Side-chain changes in a minibinder against a Zn-ribbon domain-containing OB-fold protein from Oceanobacillus jeddahense

Target sequence: MNIAISQCSNCQWEWVGEKQYCPKCLSDDYVIIESDGVGTVYSHTIIHAAPDKYKNLAPYTIALVDMTEKIRLSTRSLNESISIGDTVQITEIKNGAYIVDKVES

Starting binder sequence: GNEDEYEKVVSWMAKELVKLGIESKEEAEQIAKQFINNLLEMGFSMKEVRPYAKEMIENIKAQAAQ

Structure prediction before any mutation:
């Protein structure tokens, strides 16, 4: 899915999610840039046991994903076999968490 | 009530990310907060989050040693 990236017009800081002000310089002058939601896995860790609510989803992976040169996101991967350097796509945003899946080549 | 531990883990993780090549402290703090908040929203306590934050940092260090 596509996602919106905010870019501060004053300091060029970038962020995801709704914010009234730039988190770096507090300017309210920013623009919205559309991203295709594709990124590259920078690092990951495997969650072997989850709280009861998510118990049936373990094991699963939390991955840091590079979306742009300026934005790295923490995500949850639907595919437990992702590796560093894999291309992933955002498929869902759930309760403020980004869900990704590996892109077929 | 894990607010004091939250700030400690955010600060620690952000410092480690800067050492590992993240360009700015502000970017490193954003990444750390997103990582920790993701696990908190899944129902983990801060005691459960801390080992995973440490493991993520160790995985990045292992990559950088290559």
């Amino acid at each position: 899915m596509n996602i919106a990236i905010s870019q501060c017009s004053n300091c060029q800081w970038e962020w995801v999610g709704e914010k009234q002000y730039c988190p770096k310089c507090l300017s309210d002058d920013y623009v919205i840039i559309e991203s295709d939601g594709v990124g590259t896995v920078y690092s990951h860790t495997i969650i072997h046991a989850a709280p009861d609510k998510y118990k049936n989803l373990a094991p699963y992976t939390i991955a840091l994903v590079d979306m742009t040169e300026k934005i790295r996101l923490s995500t949850r991967s639907l595919n437990e076999s992702i590796s560093i350097g894999d291309t992933v796509q955002i498929t869902e945003i759930k309760n403020g968490a980004y869900i990704v899946d590996k892109v077929e080549s | 009530g894990n607010e004091d531990e939250y700030e400690k883990v955010v600060s620690w993780m952000a410092k480690e990310l800067v050492k590992l090549g993240i360009e700015s402290k502000e970017e490193a703090e954003q990444i750390a907060k997103q990582f920790i908040n993701n696990l908190l929203e899944m129902g983990f306590s801060m005691k459960e989050v801390r080992p995973y934050a440490k493991e993520m940092i160790e995985n990045i260090k292992a990559q950088a040693a290559q």

All structures and effects described here were predicted by computation, and none was measured.

(1) The first candidate introduced E41Q into helix 2 of the starting binder, which served as the parent sequence. The parent had no reliably placed binding mode, so Glu41 had no assignable partners. The predicted complex was about as tight as the parent's. Placement remained uncertain with the neutral amide, and the change was not kept.

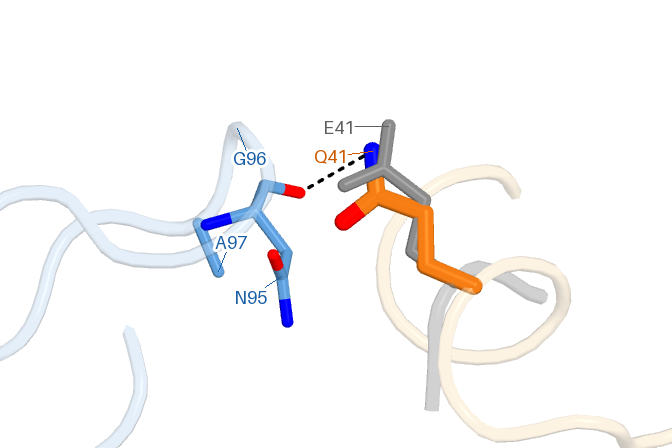
E41Q near target Asn95, Gly96 and Ala97, with the old side chain in gray, the new one in orange and target residues in blue. In every panel, a dashed line is a polar contact in that particular model; a bond that most other predictions lack is treated as absent in the text.

(2) I31W replaced binder Ile31, also in helix 2 and without defined contacts. The change left predicted affinity about the same. The large indole did not settle the binder on the target, and the parent sequence was retained.

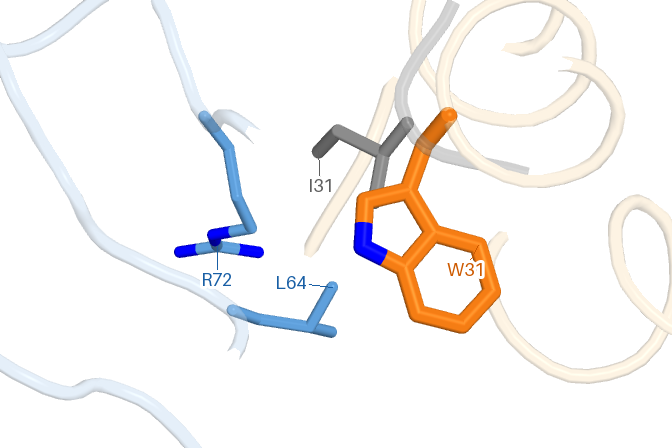
I31W with target Leu64 and Arg72.

(3) F44I altered the binder loop between helices 2 and 3, where Phe44 had no established partners. The candidate was predicted to be comparable to the parent sequence. Ile44 only grazed target Ile47, Ala49, Ala50, Pro51 and Tyr60, apparently too lightly to help, and was not adopted.

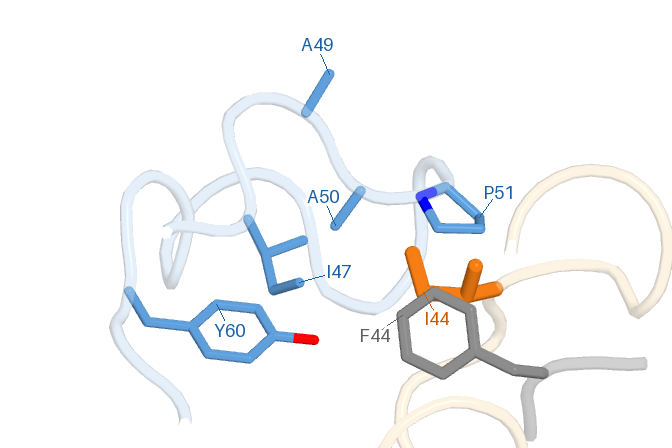
F44I with target Ile47, Ala49, Ala50, Pro51 and Tyr60.

(4) Q63R replaced Gln63 in binder helix 3, another residue with no dependable contacts. Predicted association was favored over that of the parent sequence. The binder now had a defined placement, with Arg63 lying against target Tyr42 and Ile84 and hydrogen bonding to the Tyr42 backbone. A long side chain ending in hydrogen-bond donors probably provided an anchor at this strand. This candidate became the parent sequence.

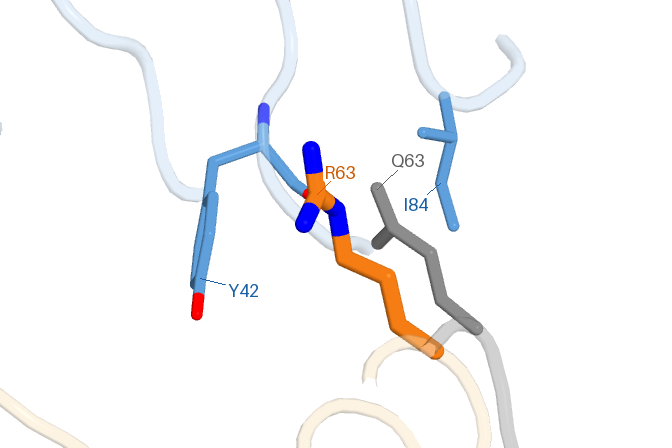
Q63R with target Tyr42 and Ile84.

(5) M42W changed binder Met42 in helix 2, which rested against target Leu57, Tyr60 and Arg76. The predicted complex was looser than the parent's. The binder could no longer be placed reliably, suggesting that a space suited to flexible methionine could not take a rigid, bulky indole. Met42 was retained.

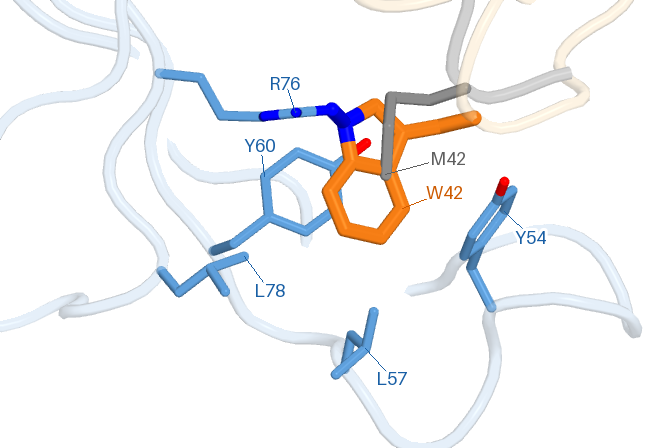
M42W with target Tyr54, Leu57, Tyr60, Arg76 and Leu78.

(6) E27A shortened binder Glu27 in helix 2, which brushed target Trp13, Lys70, Ile71 and Arg72. The change kept predicted affinity roughly unchanged. Ala27 sat against target Trp13, so a small nonpolar contact seemed to serve as well as the marginal contacts of the acid. It was not carried forward.

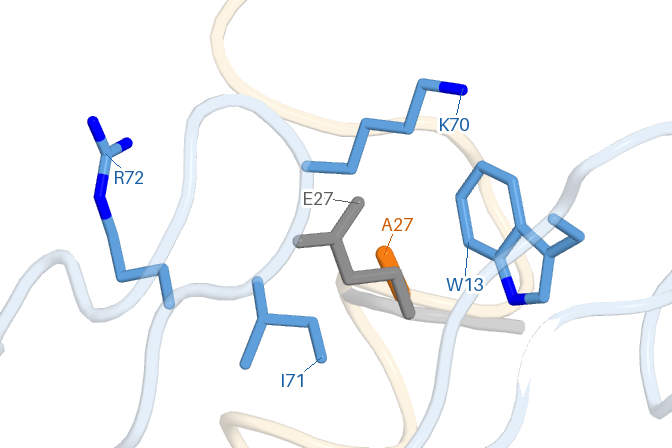
E27A with target Trp13, Lys70, Ile71 and Arg72.

(7) N59Y replaced Asn59 in binder helix 3, which hydrogen bonded to the backbone of target His44. The candidate was a far weaker predicted binder than the parent sequence, and its binding mode became uncertain. Tyrosine probably could not reproduce the short amide's bond and may have crowded the target strand. Asn59 was kept.

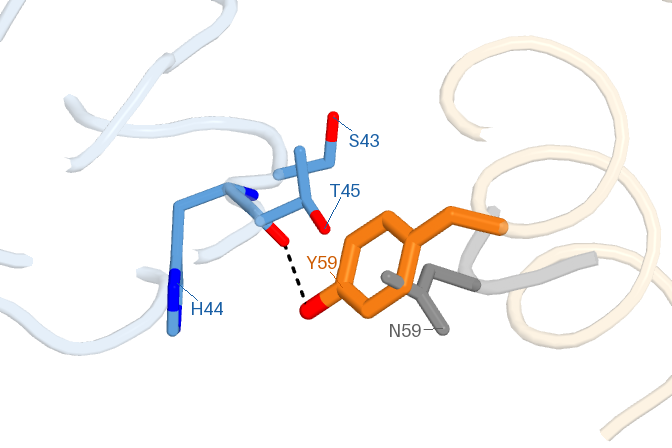
N59Y with target Ser43, His44 and Thr45.

(8) E41Q was tried again, now alongside binder Arg63. Glu41 formed a salt bridge with target Arg76, touched and hydrogen bonded to Asn95, and bonded through its own backbone to Tyr54. Predicted association was favored over the parent's. Gln41 kept the Tyr54 bond and hydrogen bonded to target Arg76 and the Asn95 backbone, while binder Gln30 gained a bond to target Lys19. An amide can both donate and accept hydrogen bonds, which may have suited this site better than a charge. The benefit had presumably been hidden in candidate 1 by the lack of a settled binding mode. This became the parent sequence.

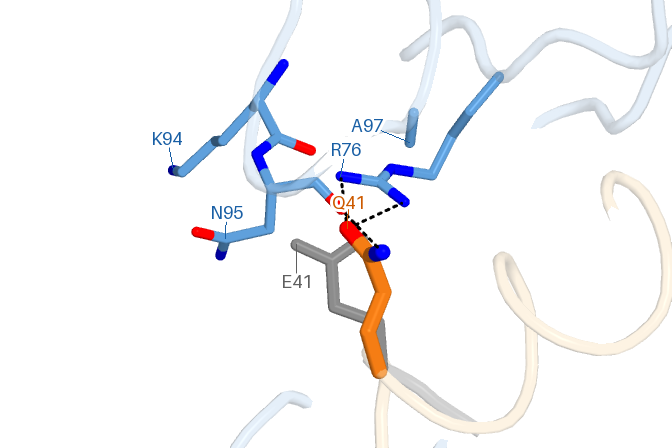
E41Q with target Arg76, Lys94, Asn95 and Ala97.

(9) I60L exchanged isomers in binder helix 3, where Ile60 contacted target Tyr42 and Leu64. The modelled complex was looser than the parent's. Leu60 kept both partners and added target Ser43, but binder Met56 lost contact with target Ile62. The shifted branch point may have disturbed neighboring packing, and the change was dropped.

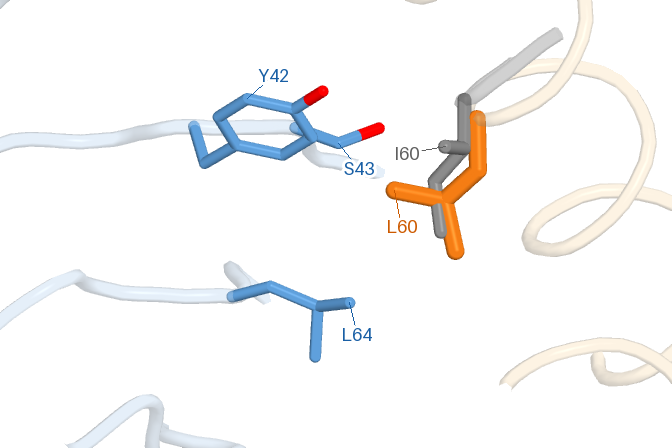
I60L with target Tyr42, Ser43 and Leu64.

(10) Q41I+I60L+R63Q altered binder Gln41, bonded to target Tyr54, Arg76 and Asn95; Ile60, against target Tyr42 and Leu64; and Arg63, engaged with target Tyr42 and Ile84. Together the changes lowered predicted affinity sharply, and no reliable placement remained. Removing the polar groups of Gln41 and Arg63 was a plausible cause, but I60L had been unfavorable alone, and the loss could not be apportioned. The parent sequence stood.

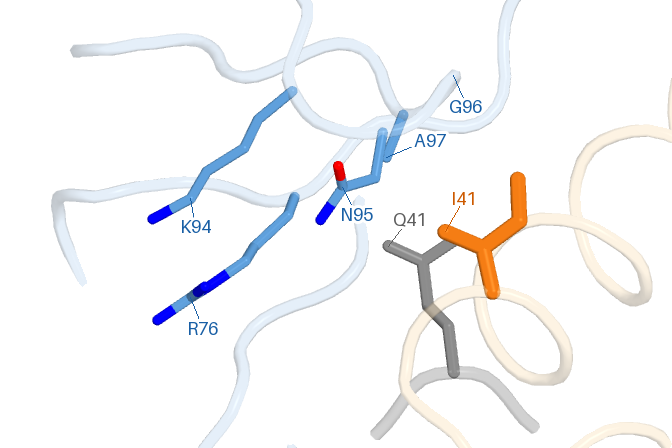
Q41I with target Arg76, Lys94, Asn95, Gly96 and Ala97.

(11) F44H changed binder loop residue Phe44, which now lay against target Ile47, Ala50 and Pro51. The candidate was a far stronger predicted binder than the parent sequence. His44 kept the Pro51 contact and formed a hydrogen bond to target Tyr60, while binder Asn38 gained contact with target Ile62. The imidazole probably succeeded by combining a flat packing surface with a polar group, which phenylalanine and isoleucine lack. This became the parent sequence.

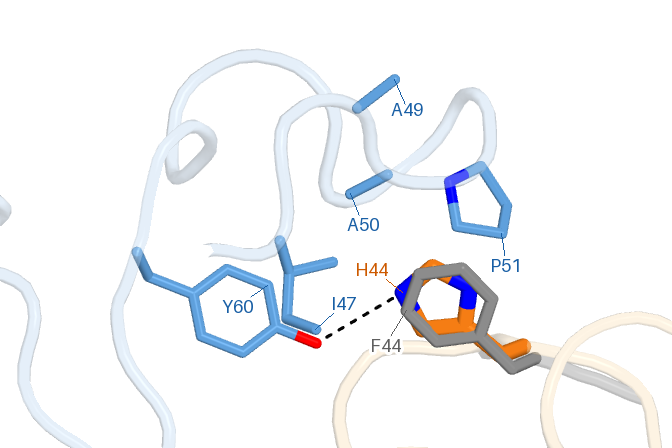
F44H with target Ile47, Ala49, Ala50, Pro51 and Tyr60.

(12) N38Q lengthened Asn38 in binder helix 2, which touched target Ile62 and Arg76 and hydrogen bonded to the latter. Predicted association was disfavored relative to the parent's. Gln38 moved to target Ser74 and Thr75, bonding to Ser74. Despite new packing by binder Ile31 and Gln41, Gln41 lost its bond to target Arg76, and Ile31 and Gln34 lost their links to target Ser74. The extra methylene seemed to disrupt the polar network, so Asn38 stayed.

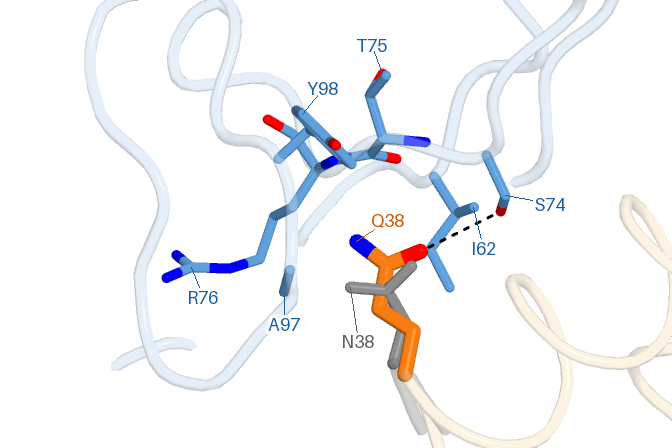
N38Q with target Ile62, Ser74, Thr75, Arg76, Ala97 and Tyr98.

(13) I31L replaced binder Ile31, which touched target Arg72 and bonded through its backbone to Ser74. The predicted complex was about as tight as the parent's. Leu31 spread across target Leu64, Arg72, Leu73 and Ser74, and binder Asn38 exchanged its bond to target Arg76 for one to Ser74. Binder Ile22 and Gln34 lost packing. Gains and losses apparently canceled, and the change was not kept.

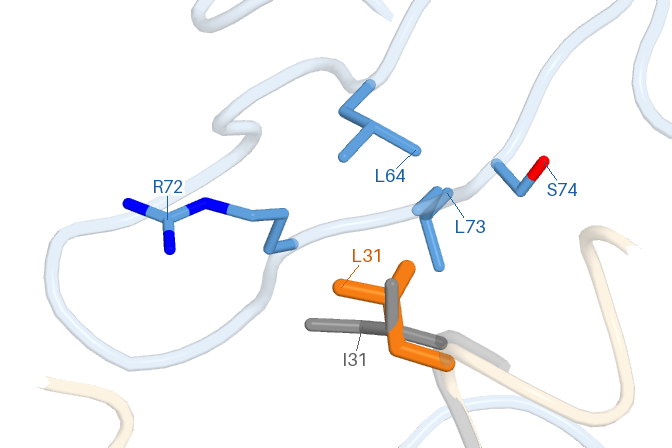
I31L with target Leu64, Arg72, Leu73 and Ser74.

(14) E23Q+Q30V+M46F altered binder Glu23 (the loop before helix 2) and Met46 (helix 3), neither in persistent contact, and Gln30 (helix 2), which grazed target Val16 and Leu73. The changes left predicted affinity about the same. Gln23 only brushed target Arg72, and Val30 and Phe46 found no lasting partners, consistent with peripheral positions. The parent sequence was retained.

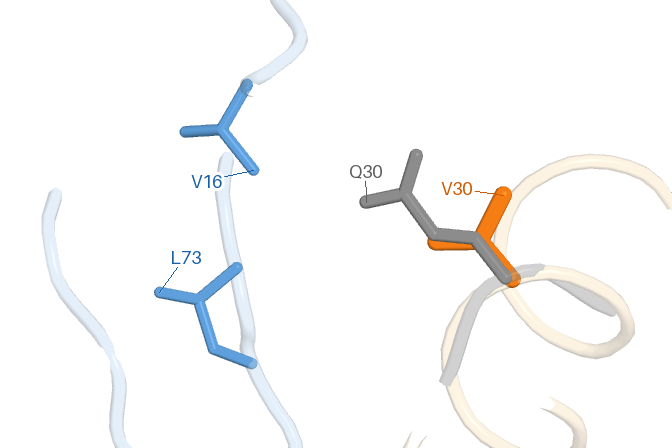
Q30V with target Val16 and Leu73.

(15) I22W+M42L+G43M changed binder loop residue Ile22, against target Arg72; Met42, against target Leu57, Tyr60 and Arg76; and loop residue Gly43, lightly touching target Pro51 and Tyr54. The candidate was a weaker predicted binder than the parent sequence. Trp22 contacted target Tyr42, Leu64 and Arg72 and bonded to Tyr42, and Met43 reached target Ile47, but Leu42 retained only Tyr60. Binder Asn38 also lost its bond to target Arg76. Reduced packing at binder position 42 or loss of glycine's backbone freedom may have outweighed the gains, though no change was isolated. None was kept.

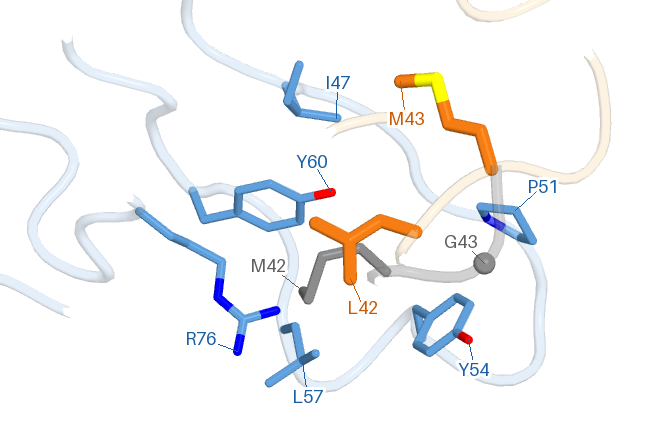
M42L+G43M with target Ile47, Pro51, Tyr54, Leu57, Tyr60 and Arg76.

(16) E27A was repeated in the current parent sequence, where Glu27 still skimmed target Trp13, Lys70, Ile71 and Arg72. Predicted association was on par with the parent's. Ala27 again rested on target Trp13, suggesting that the carboxylate contributed little in either background. Glu27 remained.

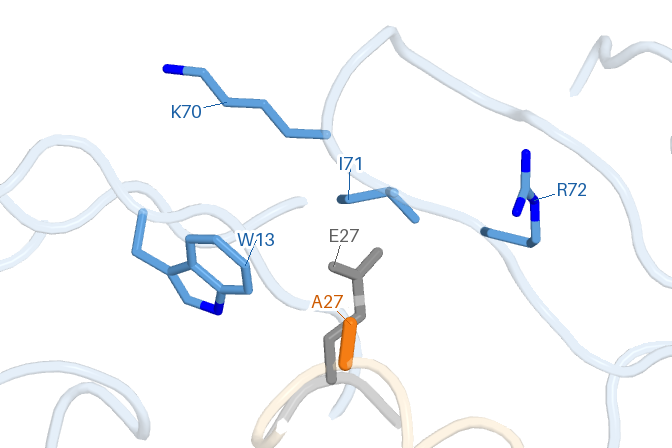
E27A with target Trp13, Lys70, Ile71 and Arg72.

(17) R63M replaced binder Arg63, which contacted target Tyr42 and Ile84 and bonded to the Tyr42 backbone. The predicted complex was far looser than the parent's. Met63 preserved both packing contacts but not the hydrogen bond. Elsewhere, binder Gln41 lost its bond to target Arg76 and binder Ile60 left target Leu64, while gains such as a salt bridge from binder Glu23 to target Arg72 did not compensate. Arginine's polar tip therefore appeared essential to its benefit, and Arg63 was kept.

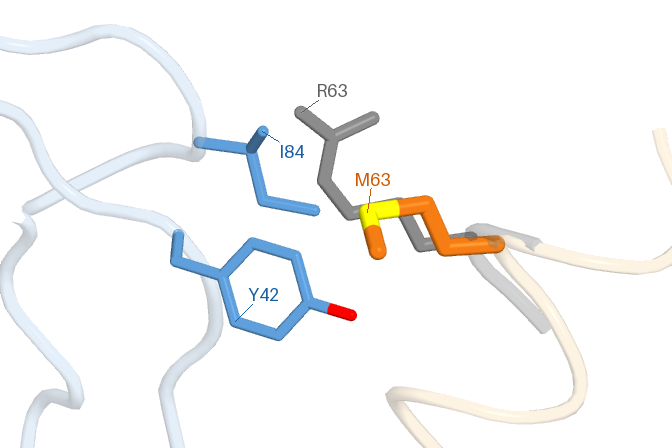
R63M with target Tyr42 and Ile84.

(18) S24E+R50M+A64L changed binder Ser24, in the loop before helix 2, and Arg50 and Ala64 in helix 3, none of which had lasting target contacts. The combination raised predicted affinity. Glu24 formed a salt bridge with target Lys24, Leu64 grazed target Tyr42, and Met50 stayed clear of the target. Binder Glu23 also paired with target Arg72, while binder Ile22 moved its packing to target Tyr42 and bonded through its backbone to Arg72. The new charge pairs offered a plausible explanation, but no single change could be credited. This became the parent sequence.

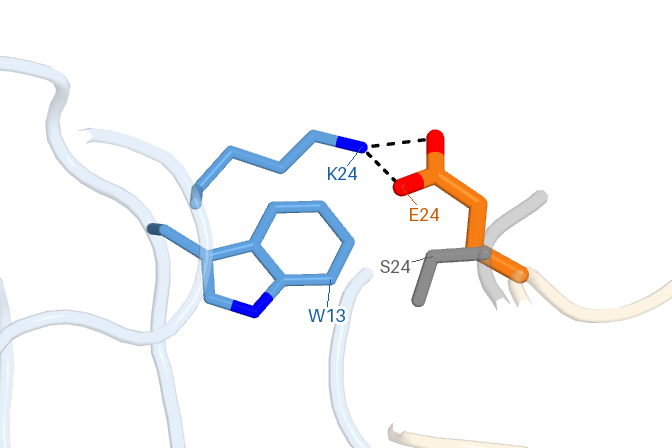
S24E with target Trp13 and Lys24.

(19) H44S+E55R+L64A altered binder His44, against target Pro51 and bonded to Tyr60; Glu55 in helix 3, bonded to target Thr45; and Leu64, grazing target Tyr42. The candidate was a weaker predicted binder than the parent sequence. Ser44 and Arg55 merely brushed target Tyr60 and Thr45, respectively, and Ala64 had no persistent partner. The lost hydrogen bonds and ring packing probably contributed, although their effects were not separated. The changes were rejected.

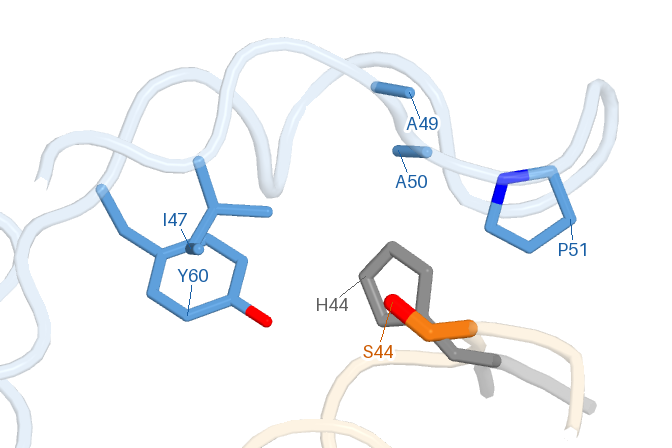
H44S with target Ile47, Ala49, Ala50, Pro51 and Tyr60.

The best design overall was candidate 18, carrying S24E+E41Q+F44H+R50M+Q63R+A64L. It had a confidently modelled interface and was predicted to bind far better than the starting binder.

Final binder sequence: GNEDEYEKVVSWMAKELVKLGIEEKEEAEQIAKQFINNLLQMGHSMKEVMPYAKEMIENIKARLAQ

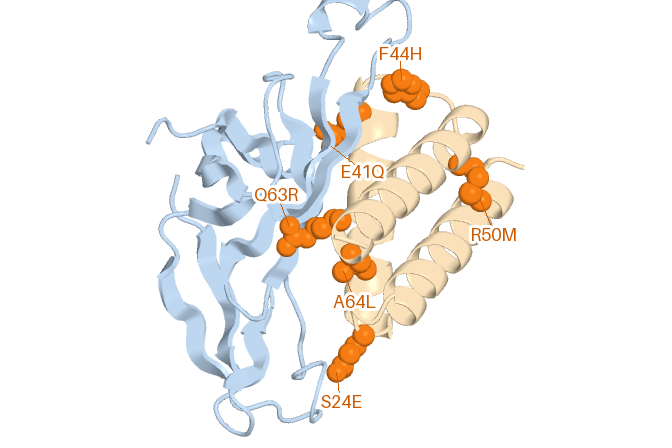
The final complex, with the target in pale blue, the binder in pale orange and side chains that differ from the start as orange spheres.

The predictions favored polar side chains of the right reach around a nonpolar center. Along the target strand from Tyr42 to Ile47, they favored binder Arg63 and Asn59, which bonded to the exposed backbone, and Ile60 against target Tyr42. Binder Glu55 bonded to target Thr45, although it was never varied alone. At binder position 44, histidine was preferred, offering a ring for target Pro51 and a hydrogen bond for Tyr60. Around target Arg76, the preference was for neutral amides, a short one at binder position 38 and a longer one at 41, with flexible Met42 beside them. Binder Phe35, Leu39, Tyr52 and Met56, which were not varied, covered the nonpolar surface around target Ile47, Ile62 and Leu64. At the rim, binder Glu23, Glu24 and Glu26 paired with target Arg72, Lys24 and Lys19, respectively, though their individual worth was not established.

The predictions disfavored bulky aromatics at binder positions 42 and 59, a longer amide at 38, leucine at 60 and a purely nonpolar side chain at 63. Alanine at binder position 27 and leucine at 31 were tolerated without benefit, and added packing did not reliably make up for lost hydrogen bonds.